Q: The target is the putative protein ID483 (AF322013) from Bradyrhizobium japonicum, possibly just one domain of it, and the binder is an antibody Fv.

Target: MPKKAVKLPNGAVWASQKDAEAHFREIRDKFPPRNKIGPGPEFEDLLALLTLYDINWPAEESKIGSGVSYFETRINRTNGGRTIGFWVVRSDGTSLDFSFIKAIAWASRQS

Starting design: VH: QVQLQQSGTELKKPGASVKISCKATGYTFTGHWMEWIKQRPGHGLEWIGEIDPGKGETNYNENFKGKATFTANTSSNTVYMQLSSLTSEDSAVYYCARDYDNEFIDYWGQGTLVTVSA VL: DIVMTQSQKFMSTSVGDRVSVTCKASQNVRNALAWYQEKPGQSPKTLIYSAILRASGVPDRFTGSASGTDFTLTITNVQSEDLAEYFCQQYSDYPLTFGGGTKLEIK

Here is the predicted structure of the unmutated complex.
Amino acid sequence: MPKKAVKLPNGAVWASQKDAEAHFREIRDKFPPRNKIGPGPEFEDLLALLTLYDINWPAEESKIGSGVSYFETRINRTNGGRTIGFWVVRSDGTSLDFSFIKAIAWASRQS
Amino acid sequence: QVQLQQSGTELKKPGASVKISCKATGYTFTGHWMEWIKQRPGHGLEWIGEIDPGKGETNYNENFKGKATFTANTSSNTVYMQLSSLTSEDSAVYYCARDYDNEFIDYWGQGTLVTVSA
Amino acid sequence: DIVMTQSQKFMSTSVGDRVSVTCKASQNVRNALAWYQEKPGQSPKTLIYSAILRASGVPDRFTGSASGTDFTLTITNVQSEDLAEYFCQQYSDYPLTFGGGTKLEIK
């Protein structure tokens, strides 16, 4: 199984899904829950990832919606435990979670 | 204004059971998980467990499985905790508490004192 | 289970002072940590969430900070109404666990 590179619209490239996952996991772990991930390199990487991933939904179900204001992490309930995941906060104040693992897998298939 | 109104003081004998109510007002009841907390002098605060009043899903502290049971009535915006087979170790103040956005507690009820004595 | 330790059970201070209440987690809680204030005769009130963020309506003289598994609630310009017991609580992992509490007296 050849490893597939992960390429994002902002020009970021990783040789494999595992390398991309490590990068976004580092971003996730750098920011305490509910701390804004505003303009900067982490924001640009998250925006590029989500922009590519958002192709999976029709316009009315867009995760970007009205536009991205910032990203943050939150604690979620899942499978009998609690986990940290990324959330996008939109320009209208609404928010949604998204899976960076699934988004990276999608990005790998687009390369 | 968010308010959690708990039922009043209970005096019980060992072996009995008790059901504590927590009526929520001022917010969308089914949109927030509810936590249950036990407070005993000298033992601090203990998490008993939690309930999603919208879906009925529950999570219990292992130490309270078989002791505590949570239910919810969406018609009355009320969660309940039943404590079974009461002993003196169950004498405490019990709090219900609402989660903000399913993460952390933002509002507490006034507490319910349960006293178990022969 | 994650043990939350507040090593000081009692602290005494004066109006206008600065005081720090400490809490240590037995393992990484990813800053999923809250601070509660329980005033005499009142139910607890949330002061801090995510280790450093103030809850709505909480004065800016209450500040949370974190270093690894060490957490601190700092109260500057202490007021007489700050007479309370202060608890930390982690919400990173089940079961949710609380610190033993720190009672703050105002001279």

How does this design sit on the target?

A: Every structure and binding outcome described here is computed, not measured. Numbering runs sequentially along each chain, not by an antibody scheme. Binder residues carry VH or VL, and all others are the target's.

VH offers acids to the target's arginines. VH E35, VH E50 and VH D99 form salt bridges with R77, which also rests against VH W33. VH E50 reaches R82 too, while VH D101 and VH E103 pair with R34. VL covers the P32 to R34 loop, I75 and I84, and VL Y94 lies along G80 to R82.

Q: With that as the template, what does VH D99E + VH Y100G do?

A: Predicted affinity is far lower. In the template, VH D99 pairs with R77 and VH Y100 grazes R34. The variant has no reliable pose, so its contacts are unknown. Glycine may loosen CDR-H3, or the longer acid may fit poorly.

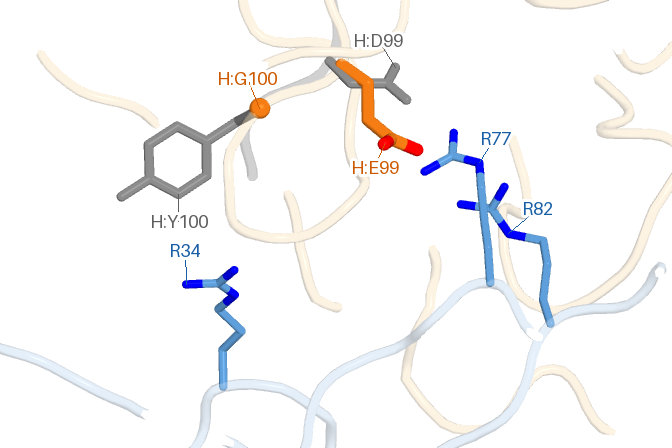
VH D99E + VH Y100G laid onto the template's pose near target R34, R77 and R82, with old side chains gray, new ones orange and target residues blue. Dashes in these pictures mark polar contacts in a single prediction; some don't hold up in repeat predictions, and the text doesn't count them.

Q: What about VH N59S + VH D101E + VL I52V + VL L53P?

A: This variant underperforms in silico. VH E101 keeps the salt bridge to R34, but neither it nor VL P53 packs against that arginine as the old residues do. The faint contacts of VH N59 with R77 and VL I52 with N35 also fade. Poorer cover for R34 is a plausible cause.

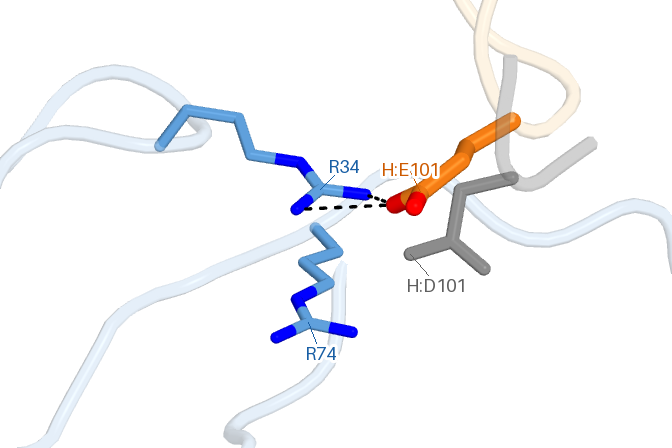
VH D101E beside target R34 and R74.

Q: And VH N102D alone?

A: It is predicted to be harmless, with no gain, so the template stays. Either residue hydrogen-bonds to R77 through its own backbone, which may be why the added charge matters little here.

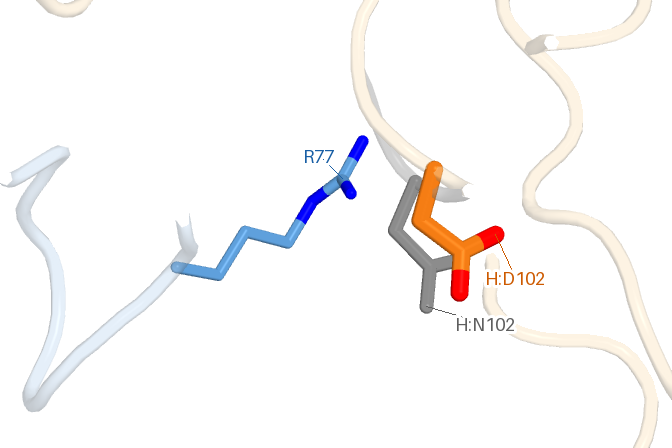
VH N102D with target R77.

Q: How does VH E35D + VL L96I fare?

A: Predicted affinity is lower. VL I96 lies against R82 just as the leucine does, but VH D35 loses the salt bridge to R77. Aspartate is a carbon shorter than glutamate and probably cannot reach. New contacts from VH N102 to R77 and R82 do not appear to compensate.

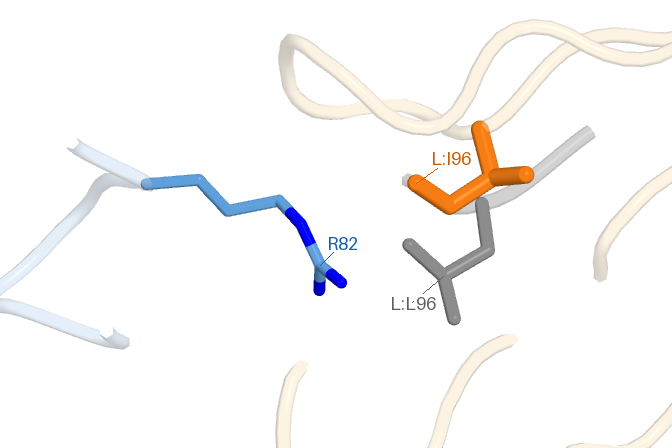
VL L96I next to target R82.

Q: What happens with VL S92L?

A: Predicted affinity is about the same, and the change is not kept. The serine only brushes R82, whereas leucine finds a hydrophobic partner in I84. Meanwhile VH E103 loses contact with R74 and its backbone bond to R82, which may offset any benefit.

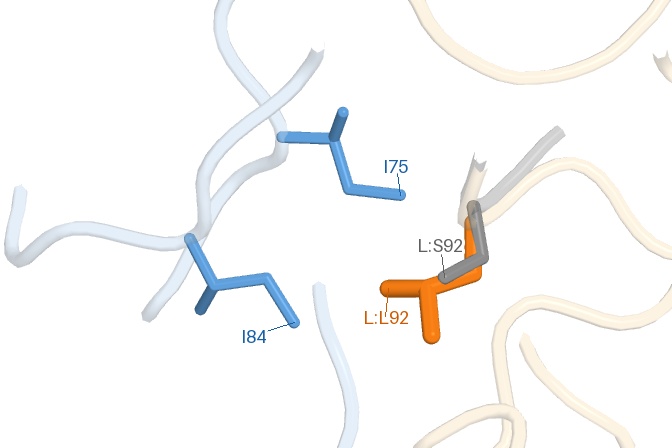
VL S92L near target I75 and I84.

Q: And VL Y91D + VL D93Q?

A: The pair is predicted to be very harmful, leaving no trustworthy pose. In the template, VL Y91 rests on I75 and bonds to R82 through its backbone, while VL D93 hardly reaches R82. Swapping a ring for a charge beside hydrophobic I75 is the likelier problem.

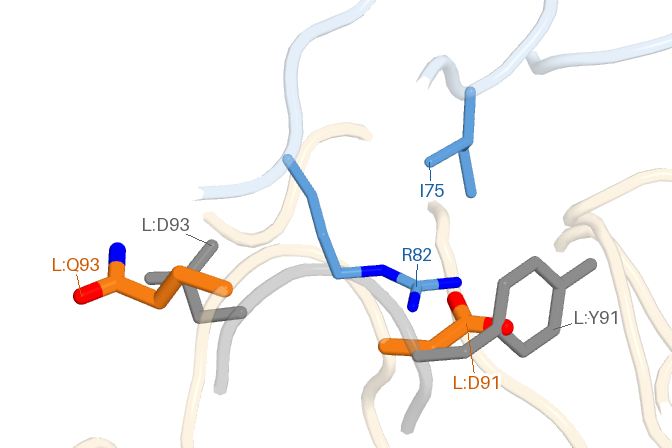
VL Y91D + VL D93Q with target I75 and R82.

Q: What does VL N31D + VL Y94H do?

A: It underperforms badly in silico and cannot be placed with confidence. The original VL N31 touches P32, and VL Y94 hydrogen-bonds to R77 and R82 while covering G80 to R82. Glycines expose backbone that suits a flat ring, and histidine may be too short to cover it and reach the arginines.

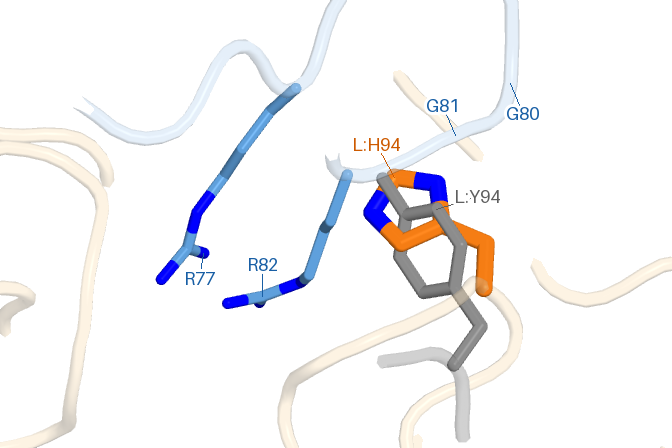
VL Y94H among target R77, G80, G81 and R82.

Q: What about VL Y49R + VL Y94W?

A: Predicted affinity is far lower, again without a dependable pose. VL Y49 sits against R34, so arginine there would bring like charges together. Tryptophan at VL 94 is bulkier than tyrosine and lacks its hydroxyl. Either change could be responsible.

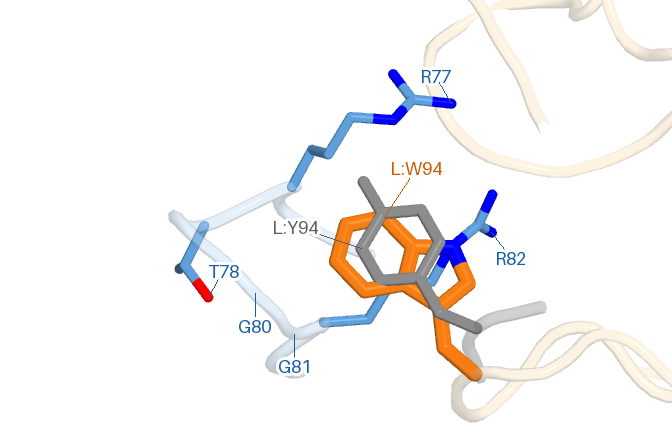
VL Y94W with target R77, T78, G80, G81 and R82.

Q: And VL N31Y?

A: It outperforms the starting design in silico and becomes the template. Both residues contact P32, but aromatic rings stack well on proline, which may explain the gain. VH E103 also picks up packing against R34.

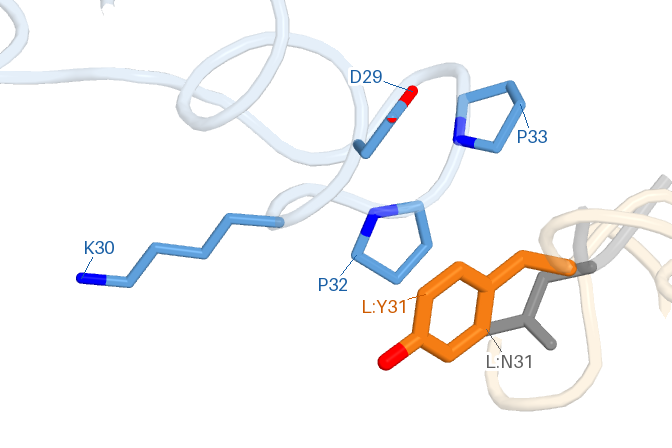
VL N31Y beside target D29, K30, P32 and P33.

Q: How does VL S50T + VL D93Y compare with that template?

A: It is predicted to be very harmful. VL T50 touches P32 and P33 but loses the serine's hydrogen bond to the P33 backbone, perhaps because the extra methyl turns the hydroxyl away. VL Y93 gives up a marginal contact with R82 and finds no steady partner. CDR-H3 suffers too, losing contacts that include a salt bridge from VH D101 to R74.

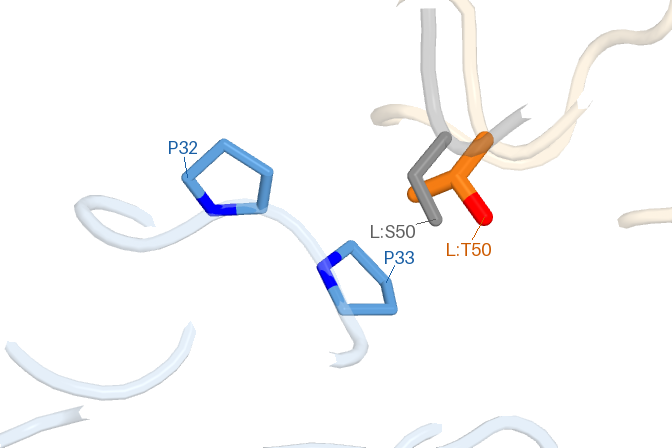
VL S50T with target P32 and P33.

Q: What of VH E103R + VL S50T + VL Y91F + VL S92V?

A: Predicted affinity falls a long way. VH R103 puts a positive charge beside R34 in place of a salt bridge, and no longer holds R74, I75 or R82. VL T50 again lacks the bond to P33, VL F91 leaves I75, and VL V92 only skims R82 and I84. Repulsion is a natural suspect, but it is not isolated here.

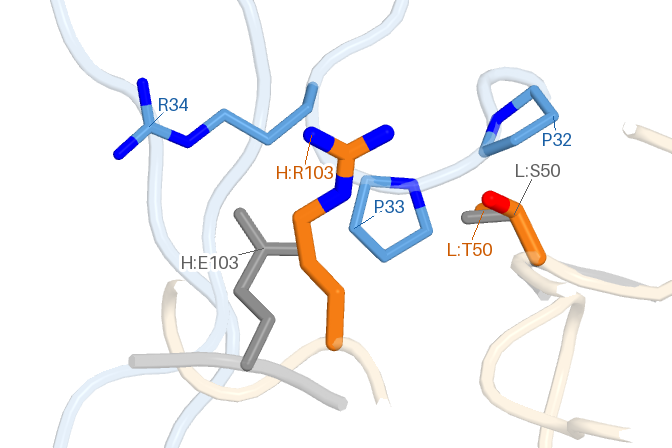
VH E103R + VL S50T near target P32, P33 and R34, with the old binder laid onto the new pose.

Q: And VH D101G + VH N102D + VL A32V + VL S92L?

A: This set is predicted to be helpful, and all four changes enter the template. VH G101 gives up salt bridges to R34 and R74, but VH D102 now forms one with R77, where asparagine offers only a backbone bond. It also packs against N76 and R77, and VH Y100 settles onto R34. VL V32 meets I75 more fully than alanine does, and VL L92 reaches I84.

VH N102D and VL S92L are each neutral alone in the starting design, so the gain may come from the other changes or from the combination. Glycine could, for instance, let the loop turn its neighboring acid toward R77.

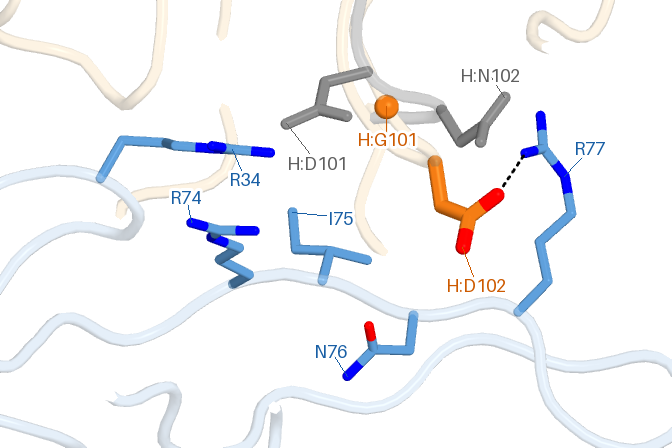
VH D101G + VH N102D with target R34 and R74 to R77.

Q: What does VL L92I do from there?

A: It is predicted to be harmless but no better, so leucine stays. Both isomers lie against I84, which seems to accept either shape. VL Y94 gains a hydrogen bond to R82 without evident benefit.

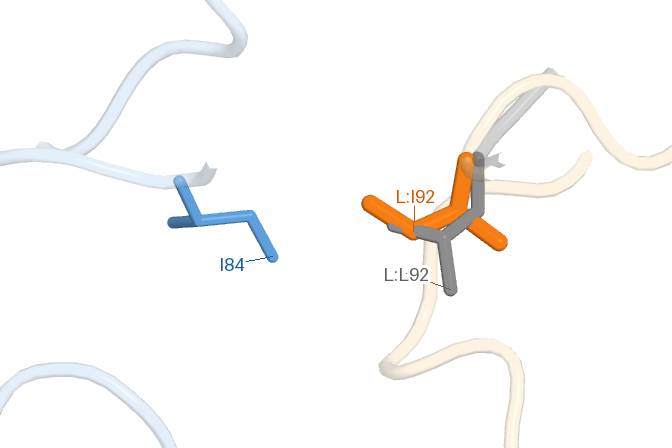
VL L92I beside target I84.

Q: How about VH Y100T + VL L92R?

A: It underperforms by a wide margin in silico. VH T100 loses the ring's contact with R34, and VL R92 trades packing on I84 for a bond between its backbone and that of R82. The acids also rearrange: VH D102 leaves R77 for R34, and VH E103 takes up R77. Lost packing and an added positive charge near an arginine-rich surface could both contribute.

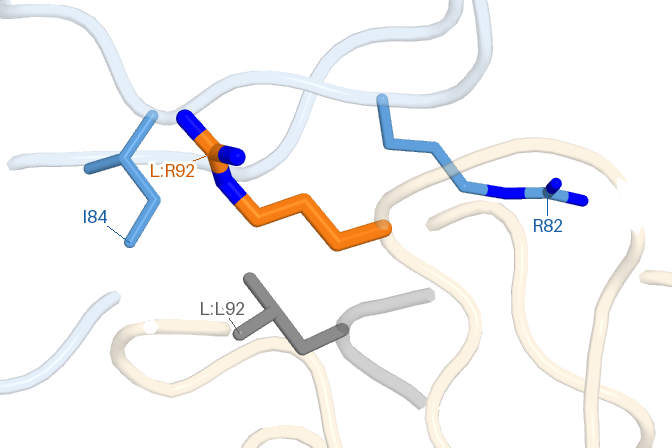
VL L92R with target R82 and I84.

Q: And VL R30L + VL D93S?

A: Predicted affinity is higher, and this becomes the template. VL R30 pairs with target D29 and touches I84, but also sits close to target R28. Leucine simply rests against D29, so relief from that repulsion may outweigh the lost salt bridge. VL 93 stays at the fringe of R82 either way, though its share cannot be separated.

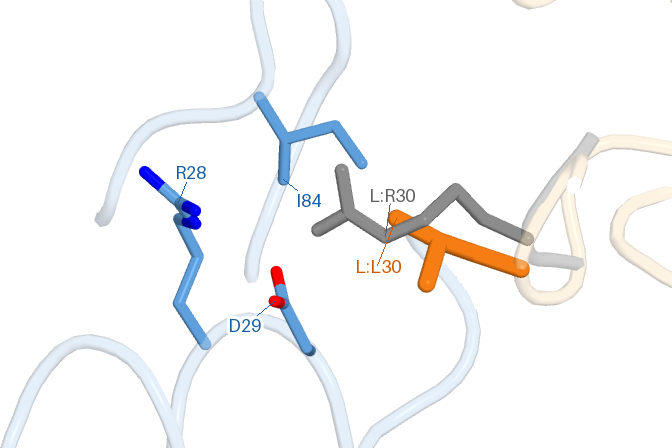
VL R30L near target R28, D29 and I84.

Q: What happens with VH E103W?

A: The change is predicted to be harmful. Tryptophan spreads over R74 to R77 and R82 and keeps a hydrogen bond to the I75 backbone, but cannot replace glutamate's salt bridge to R34. VH D102 switches from R77 to R34. Charge pairing seems to be worth more here than broad packing.

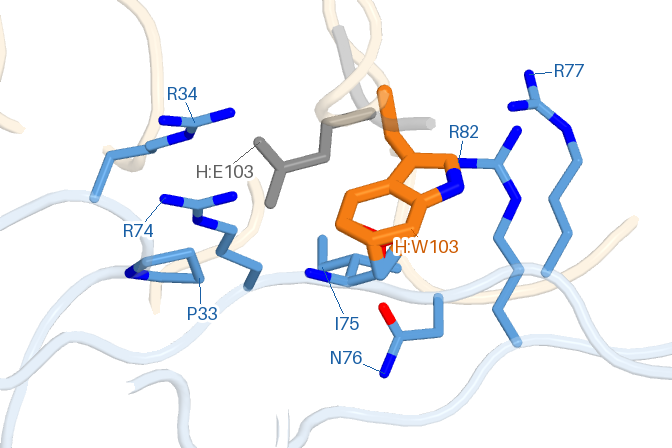
VH E103W among target P33, R34, R74 to R77 and R82.

Q: And VH D99E + VH D102N?

A: Predicted affinity is essentially unchanged, and the template stays. VH E99 keeps the salt bridge to R77 and adds R82, while VH N102 holds R77 by a hydrogen bond in place of a salt bridge, so the effects may cancel. Tolerance of glutamate here points to VH Y100G as the trouble in its earlier pairing with VH D99E, although the templates differ.

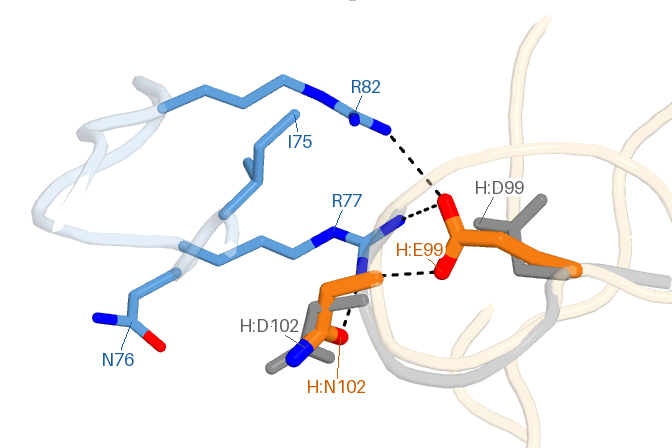
VH D99E + VH D102N with target I75, N76, R77 and R82.

Q: Which design comes out best overall?

A: It is the one carrying VH D101G + VH N102D + VL R30L + VL N31Y + VL A32V + VL S92L + VL D93S. It far outperforms the starting design in silico, and its interface is predicted with confidence.

Final design: VH: QVQLQQSGTELKKPGASVKISCKATGYTFTGHWMEWIKQRPGHGLEWIGEIDPGKGETNYNENFKGKATFTANTSSNTVYMQLSSLTSEDSAVYYCARDYGDEFIDYWGQGTLVTVSA VL: DIVMTQSQKFMSTSVGDRVSVTCKASQNVLYVLAWYQEKPGQSPKTLIYSAILRASGVPDRFTGSASGTDFTLTITNVQSEDLAEYFCQQYLSYPLTFGGGTKLEIK

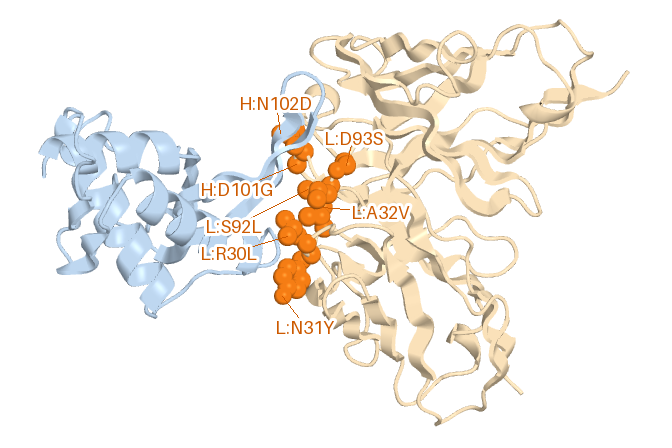
The whole final complex, with the target pale blue, the binder pale orange and side chains that differ from the start as orange spheres.

Q: So what does this target want from a binder?

A: The predictions favor acids facing its arginines: VH E35, VH E50, VH D99 and VH D102 around R77, with VH E50 also serving R82, and VH E103 at R34. Reach seems to matter at VH 35, while VH 99 and VH 102 allow some exchange.

Around those charges they favor tyrosines: VL Y94 over G80 to R82, VL Y91 on I75, VL Y31 on P32, and VH Y100 and VL Y49 against R34. VL N31Y is the only gain traced to a single change. Aliphatic side chains suit VL 32 by I75, VL 92 by I84, VL 53 by R34 and VL 30 by D29, and serine at VL 50 supplies the bond to the P33 backbone.

They disfavor variants that add arginine near this positive surface, replace those tyrosines, put threonine at VL 50 or trade VH E103 for bulk. Apart from VH E103W, these warnings come from combined changes, so the blame on any one position remains an inference.